Engineer: How does an antibody grip a largely helical surface where methionines and other oily side chains lie among amides and charged groups? It has to cover the hydrophobic parts without leaving buried polar atoms unpaired. The target here is an SCP2 sterol-binding domain-containing protein from an Acidimicrobiia bacterium.

Target sequence: MAVQFLSQEYVAAAQEALDGHAGFQGAIADKELALQFKVTEMPDGGDLAYYVNIADGAAAVGLGELEGSDVTVTNSYDTAVGISKGDLNTQMAFMTGKLKVSGEMAKLMLNIAAITELTNAMSGIETEY

Starting antibody Fv: VH: EVQLVESGGGLVQPGGSLRLSCAASGFTISDYNMHWVRQAPGKGLEWVGLIRPDDDLTIYDPKFQDRATISADNSKNTAYLQMNSLRAEDTAVYYCARLSLDPDHYWGQGTLVTVSS VL: DIQMTQSPSSLSASVGDRVTITCRASRDGYNNINWYQQKPGKAPKVLIYYASNLAEGVPSRFSGSGSGTDYTLTISSLQPEDFATYYCLQFGFVSATFGQGTKVEIK

Here is the predicted structure of the unmutated complex.
């Protein structure tokens, strides 16, 4: 059953997808990263925040803002949809400024494998836009 | 016409520093990620890092994290690479480039840095 | 961090031969692979972008293929001007990694 993109149901599906993804689980086993996502220009005109908190061999996905996030990834709703559908390459979005990254870059680099696998695991979620 | 021109190379003593420039024309550097790549004599290409000049985001290969600083001056349409604590193995041609996954790829001609022991 | 293993490190071939150069990523490369040609004393020149797209002005004897961890540059009929070193480049999320290069020598 498809879930609405960036809904509470989507976040629940994301949690299950990450928990069940062997590549992602292997990539986070000895890592820590508090990853904040900010999506701007939502269809309702506001912004949405969600996070992936990697610690203690696990990842927790939730709506809202983390206190003390390490890295923030910011993009518009349209960019997020394009990436989620596979219509927009994530590296291209970064290269053209559609996807902005800020925070502790050295810590991000130590977790690059986890970021890559996060995208893979999330791409399997049956999503409605 | 897009051009990237590196400058600032030359002879440097071990332990020294130097600053390389990459002057761009034909596009606005603040719209793109600008990369630094080096190549030691007879060796392969090695990625050093990048800058996104519109927000000064810098990313480095961990090998260079402690000794390299990439910056940009948008008013001069120029990116910079500062290298410190230079060693003989830092002898290389240094390139700046606008790299992407689309067809628009541009490289400078390179500037030679020689670190003599 | 992703590692790119390029093979062979060098090869010799005759004009007209089919030449195949490979890059293997330590994990899925997501087709975020470019191929470059570099002649002595010159900057690299893009041949193939995004795994399989031929760059403007590049002869059609060059092609790119592959997915996942394995990517290939093919020269269908080697020409004298193809004497050069070839590199793959993989883009990670915010980083980039070159293969170590393949020197192609004409017999």

Analyst: Every structure and binding effect we discuss is computed, not measured. Numbering runs sequentially along each chain, without an antibody numbering scheme. Each variant is compared with its parent, the best design so far.

Engineer: Heavy-chain I59, in CDR-H2, rests against target M105 and M109. Could you check whether I59K gives the target a stronger partner than the parent?

Analyst: No, a far weaker one is predicted. No reliable pose emerges, so the new contacts are unknown. Placing a charge against two methionines probably costs lysine its water without offering a partner in return.

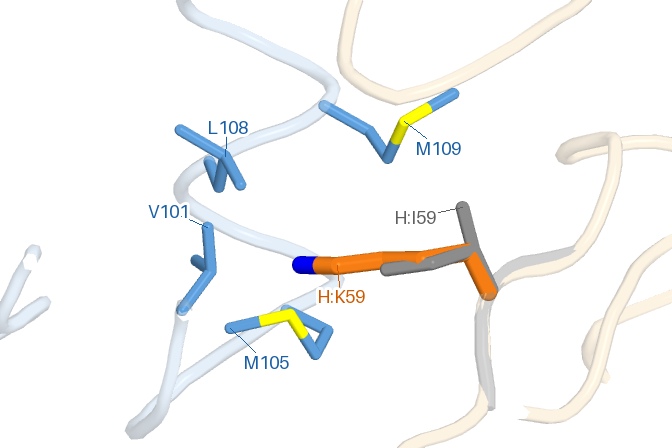
Heavy-chain I59K overlaid on the parent's pose, with the old side chain gray, the new one orange, and target V101, M105, L108 and M109 blue. These views use one predicted model apiece and draw its polar contacts as dashes; the text counts only contacts that most of the models share.

Engineer: Light-chain Y50, in CDR-L2, grazes target N89. Is Y50W affinity-enhancing, affinity-reducing or affinity-neutral?

Analyst: Affinity-neutral in the prediction, so tyrosine stays. Tryptophan lies against target N89 and M92, but the extra contact apparently brings little net benefit.

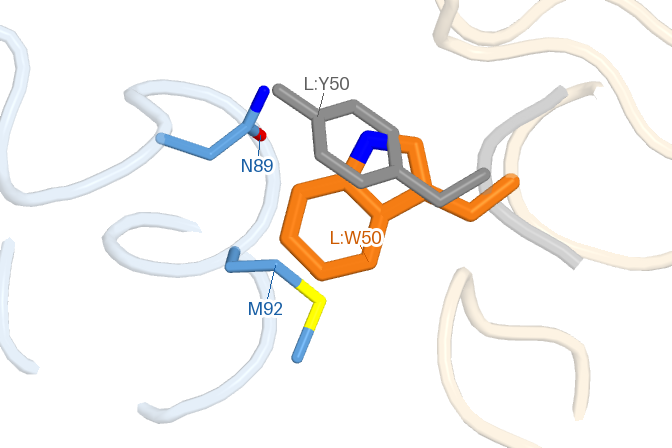
Light-chain Y50W beside target N89 and M92.

Engineer: Back to heavy-chain I59 and its contacts with target M105 and M109. Is binding lost with I59W?

Analyst: Yes, predicted binding declines sharply, and the complex cannot be placed with confidence. Hydrophobicity alone seems insufficient: a broad, rigid ring may not fit where compact isoleucine does.

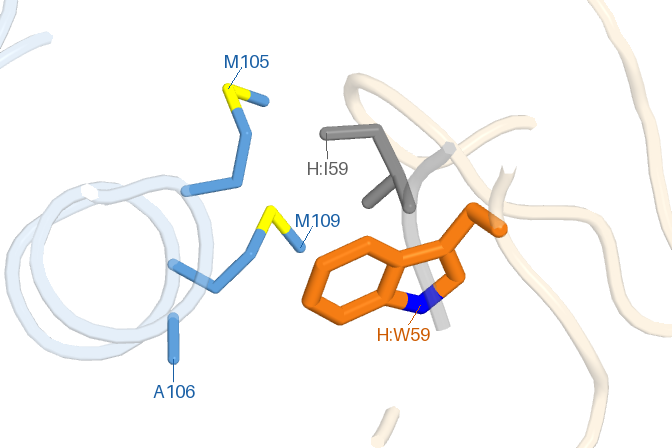
Heavy-chain I59W with target M105, A106 and M109.

Engineer: Light-chain N32, in CDR-L1, hydrogen-bonds to target N89. Does N32Y make a stronger partner?

Analyst: No, a much weaker one, as modelled. There is no trustworthy pose to inspect, but tyrosine is plausibly too long to reproduce the small amide's bond, and it may crowd its neighbours.

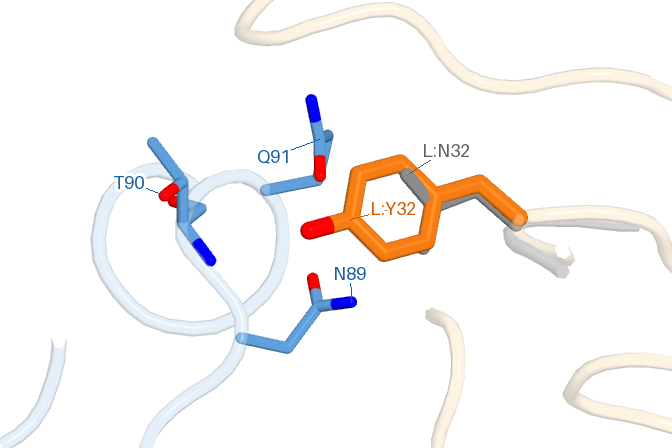
Light-chain N32Y overlaid on the parent's pose, near target N89, T90 and Q91.

Engineer: Heavy-chain N33, in CDR-H1, sits against target M95. How would you categorise N33L?

Analyst: Strongly affinity-enhancing, by prediction, and this variant becomes the parent. Leucine touches target F94 as well as M95, although light-chain Y30 loses its packing against target N120. Leucine is close to asparagine in size, so the likely benefit is covering an oily patch without burying a polar amide.

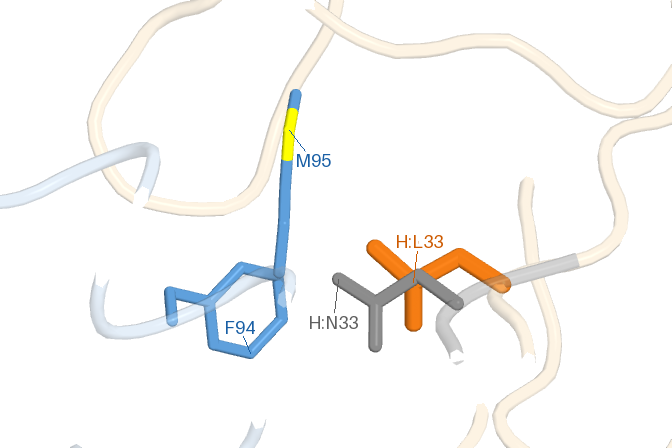
Heavy-chain N33L beside target F94 and M95.

Engineer: Heavy-chain R52, in CDR-H2, leans on target F94 and hydrogen-bonds to its backbone, but lies near the similarly charged target K100. Is binding lost with R52Y?

Analyst: Yes, computed binding falls steeply, leaving the pose uncertain. Tyrosine removes the charge repulsion, but presumably cannot replace arginine's bond to the backbone.

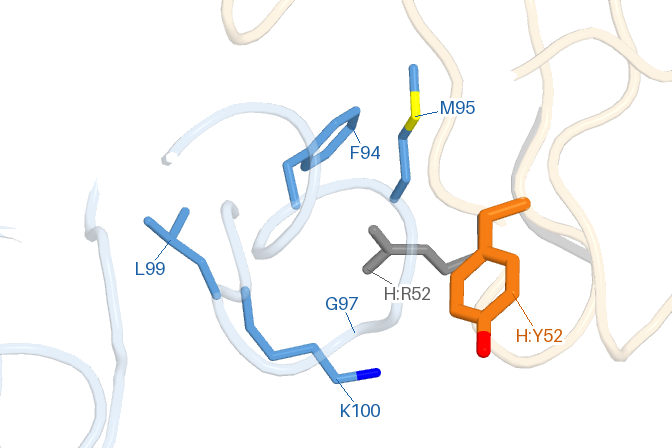
Heavy-chain R52Y overlaid on the parent's pose, with target F94, M95, G97, L99 and K100.

Engineer: Light-chain R27, in CDR-L1, contacts target A113 and forms a salt bridge with target E117. Light-chain S95, in CDR-L3, meets target M109. Could you check whether R27K/S95G gives a stronger partner?

Analyst: It gives a far weaker one in the prediction. Lysine holds no lasting contact, and glycine only brushes target M95. Heavy-chain L101 and light-chain F91 come away from target Q91, and light-chain Y50 loses a hydrogen bond to target N89. Light-chain N32 gains a bond to target Q91, and light-chain F93 gains contact with target I112. The interface seems to shift, but this pair cannot show how much each substitution contributes.

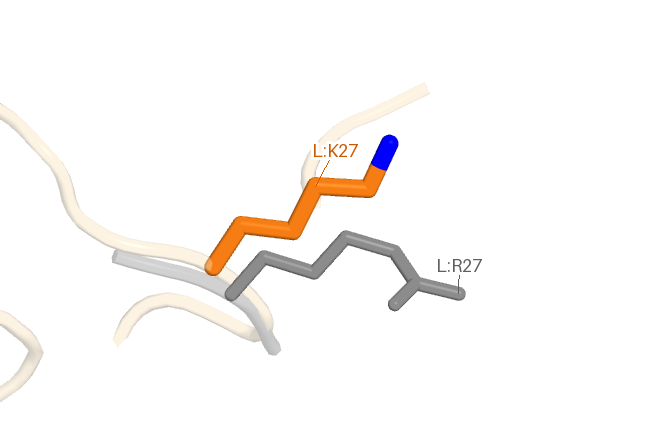
Light-chain R27K, with the parent overlaid on the variant's pose and no target residue near enough to draw.

Engineer: Heavy-chain I59 touches target M105 and M109, while heavy-chain L101, in CDR-H3, covers target Q91, M92 and M95. Categorise I59M/L101G.

Analyst: Severely affinity-reducing, as computed, with no dependable pose. Glycine removes a packing side chain and may loosen the loop, while methionine is floppier than isoleucine. Either or both could be responsible.

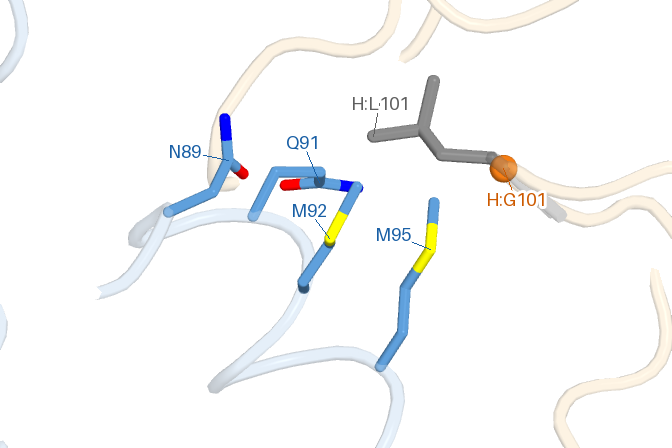
Heavy-chain L101G overlaid on the parent's pose, with target N89, Q91, M92 and M95.

Engineer: Heavy-chain S100, in CDR-H3, just reaches target M95, and light-chain A55, in CDR-L2, has no consistent target contact. Is binding lost with heavy-chain S100T/light-chain A55Q?

Analyst: No, predicted binding is gained, and both substitutions pass into the parent. Threonine still only skims target M95, and glutamine makes no stable contact. Elsewhere, light-chain Y30 gains a hydrogen bond to the backbone of target N120. The substituted residues' contacts don't explain the gain, and neither can be credited alone.

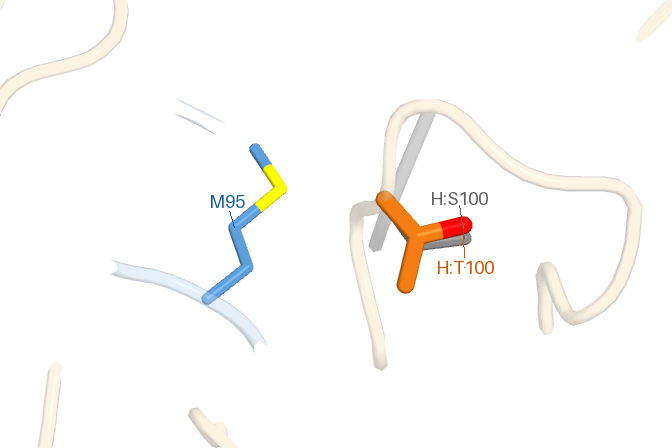
Heavy-chain S100T beside target M95.

Engineer: Heavy-chain T100 now skims target M95, and light-chain F91, in CDR-L3, lies against target Q91 and M95. Does heavy-chain T100N/light-chain F91L give the target a stronger partner?

Analyst: No, a much weaker one is expected, and its pose is unresolved. Leucine may cover less than the aromatic ring, or asparagine may disturb CDR-H3. The two effects cannot be separated here.

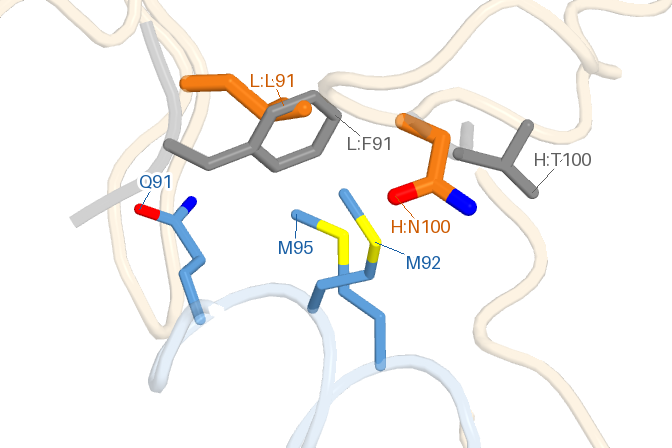
Light-chain F91L and heavy-chain T100N with target Q91, M92 and M95.

Engineer: Heavy-chain R52 still bonds to the backbone of target F94, close to the positive target K100. Which category fits the charge reversal R52E?

Analyst: Affinity-reducing, by a large predicted margin. Glutamate does form a salt bridge with target K100, but cannot donate a hydrogen bond to a backbone carbonyl. Light-chain I2 and Y50 also lose contact with target I112 and M92, respectively. Together with the tyrosine result, this suggests that arginine's reach and backbone bond outweigh the nearby repulsion.

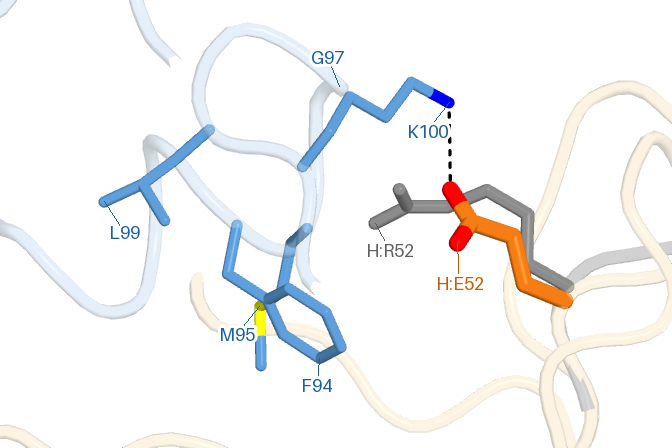
Heavy-chain R52E with target F94, M95, G97, L99 and K100.

Engineer: Light-chain F93, in CDR-L3, nestles among target T90, L99, V101, L108 and I115, and its backbone hydrogen-bonds to target Q91. Is binding lost with F93L?

Analyst: Yes, modelled binding declines. Leucine packs only against target I112. Heavy-chain W47, heavy-chain Q65 and light-chain I2 also lose their respective contacts with target M109, A106 and I112. The ring probably fills a hydrophobic hollow that leucine is too small to span.

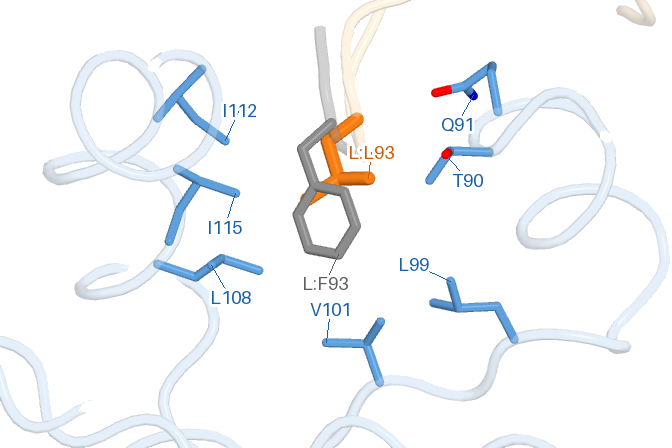
Light-chain F93L among target T90, Q91, L99, V101, L108, I112 and I115.

Engineer: In the current parent, light-chain Y50 hydrogen-bonds to target N89 and rests on target M92. Could you check whether Y50F makes a stronger partner?

Analyst: No stronger: an equivalent one is predicted, and the parent stays. Phenylalanine lacks the bonding hydroxyl and only grazes target N89. With tryptophan also neutral, this position seems to accept different aromatic rings without depending much on their exact contacts.

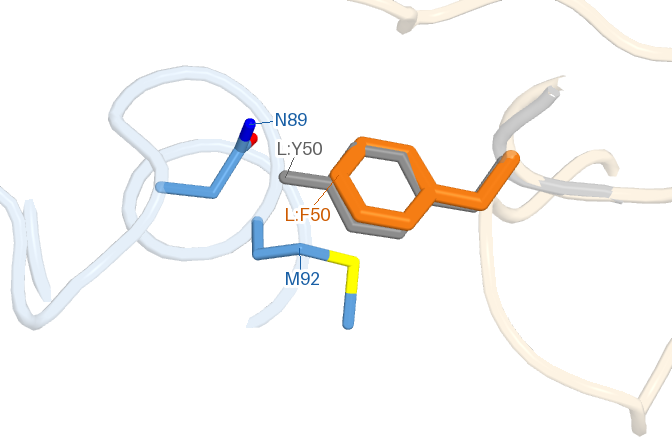
Light-chain Y50F beside target N89 and M92.

Engineer: Return to light-chain R27, packed against target A113 and E117 and salt-bridged to the latter. Categorise R27K on its own.

Analyst: Affinity-reducing, according to the prediction. Lysine makes only glancing contact with those two residues. Light-chain Y30 loses a bond to the backbone of target T116, while heavy-chain W47 and light-chain I2 leave target M109 and I112. Positive charge alone appears insufficient, perhaps because lysine lacks arginine's broad packing surface.

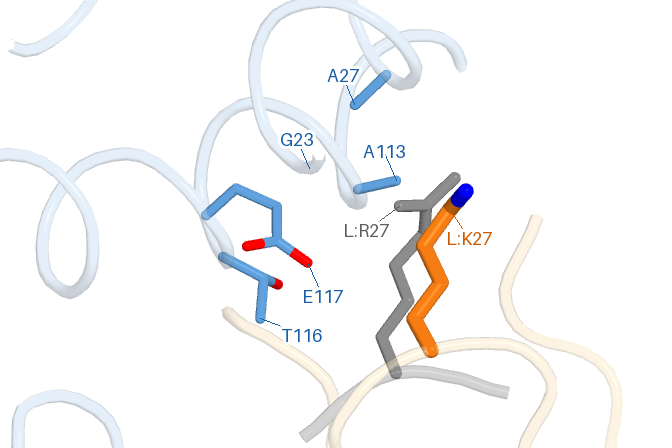
Light-chain R27K with target G23, A27, A113, T116 and E117.

Engineer: Heavy-chain T58, in CDR-H2, lightly touches target M105, and light-chain R27 retains its contacts with target A113 and E117. Is binding lost with heavy-chain T58L/light-chain R27L?

Analyst: No, computed binding is preserved, and neither substitution is carried forward. Heavy-chain L58 still hardly meets target M105. Light-chain L27 gives up the salt bridge but sits against target A113 and T116. Meanwhile, heavy-chain R52 gains a bond to the backbone of target M95, and heavy-chain L57 leaves target M105. Packing may matter more than charge at light-chain position 27, though the second substitution could be masking a cost.

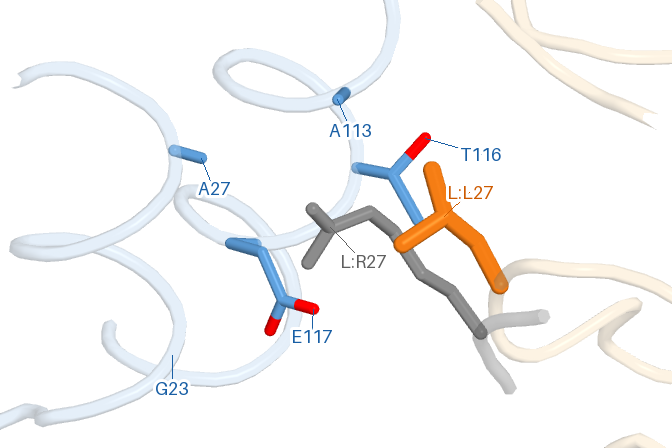
Light-chain R27L with target G23, A27, A113, T116 and E117.

Engineer: Light-chain G92, in CDR-L3, hydrogen-bonds through its backbone to target Q91. Does G92P give the target a stronger partner than the parent?

Analyst: Yes, a stronger partner is predicted, and it becomes the parent. Proline loses that bond and only brushes target Q91, I112 and T116. However, light-chain D1 and I2 now settle against target A113, with D1 also bonding to its backbone. Proline restricts a backbone that glycine leaves flexible, so it may hold the loop, including neighbouring light-chain F93, in a suitable shape.

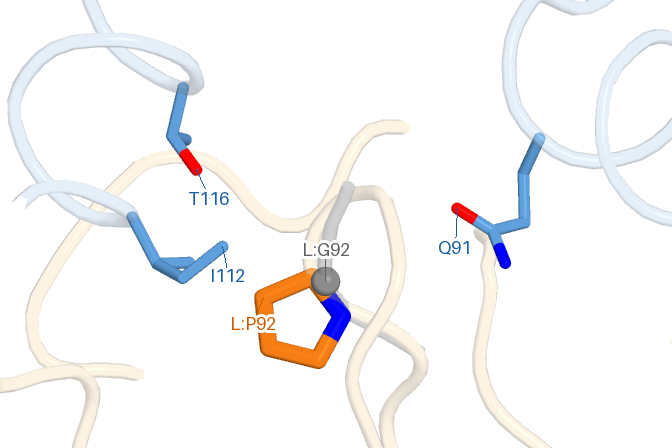
Light-chain G92P with target Q91, I112 and T116.

Engineer: Which design comes out best overall?

Analyst: The one carrying heavy-chain N33L/S100T and light-chain A55Q/G92P. Its predicted binding is far better than the starting design's, and its interface is modelled with confidence.

Final sequence: VH: EVQLVESGGGLVQPGGSLRLSCAASGFTISDYLMHWVRQAPGKGLEWVGLIRPDDDLTIYDPKFQDRATISADNSKNTAYLQMNSLRAEDTAVYYCARLTLDPDHYWGQGTLVTVSS VL: DIQMTQSPSSLSASVGDRVTITCRASRDGYNNINWYQQKPGKAPKVLIYYASNLQEGVPSRFSGSGSGTDYTLTISSLQPEDFATYYCLQFPFVSATFGQGTKVEIK

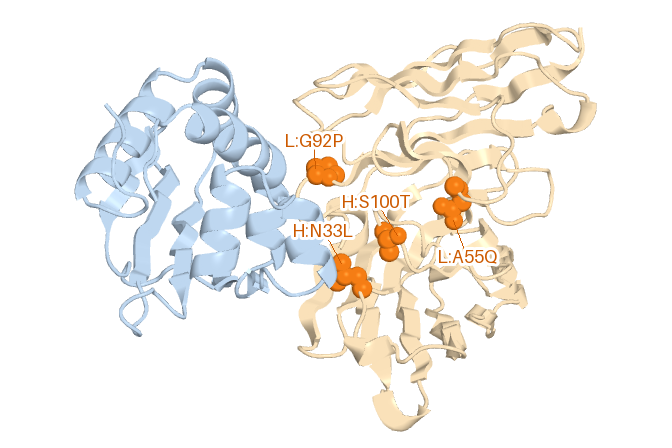
The whole final complex, with the target pale blue, the binder pale orange and side chains that differ from the start as orange spheres.

Engineer: What does this target want from a binder?

Analyst: The predictions favour well-fitted hydrophobic side chains: leucine at heavy-chain 33 over target F94 and M95, compact isoleucine at heavy-chain 59 against target M105 and M109, and phenylalanine at light-chain 93 among target L99, V101, L108 and I115. They also favour proline at light-chain 92, probably for loop shape.

Among the polar contacts, they favour heavy-chain R52 bonding to the backbone of target F94, and the small light-chain N32 bonding to target N89. Light-chain 27 seems to need a side chain that packs near target A113, as arginine and leucine do. Keeping heavy-chain T100 and L101 and light-chain Q55 and F91 is supported only by paired substitutions, while light-chain 50 tolerates each aromatic tried.

They argue against lysine or tryptophan at heavy-chain 59, tyrosine at light-chain 32, lysine at light-chain 27 and shrinking light-chain F93 to leucine. They also disfavour trading the backbone bond of heavy-chain R52 for a better charge match with target K100.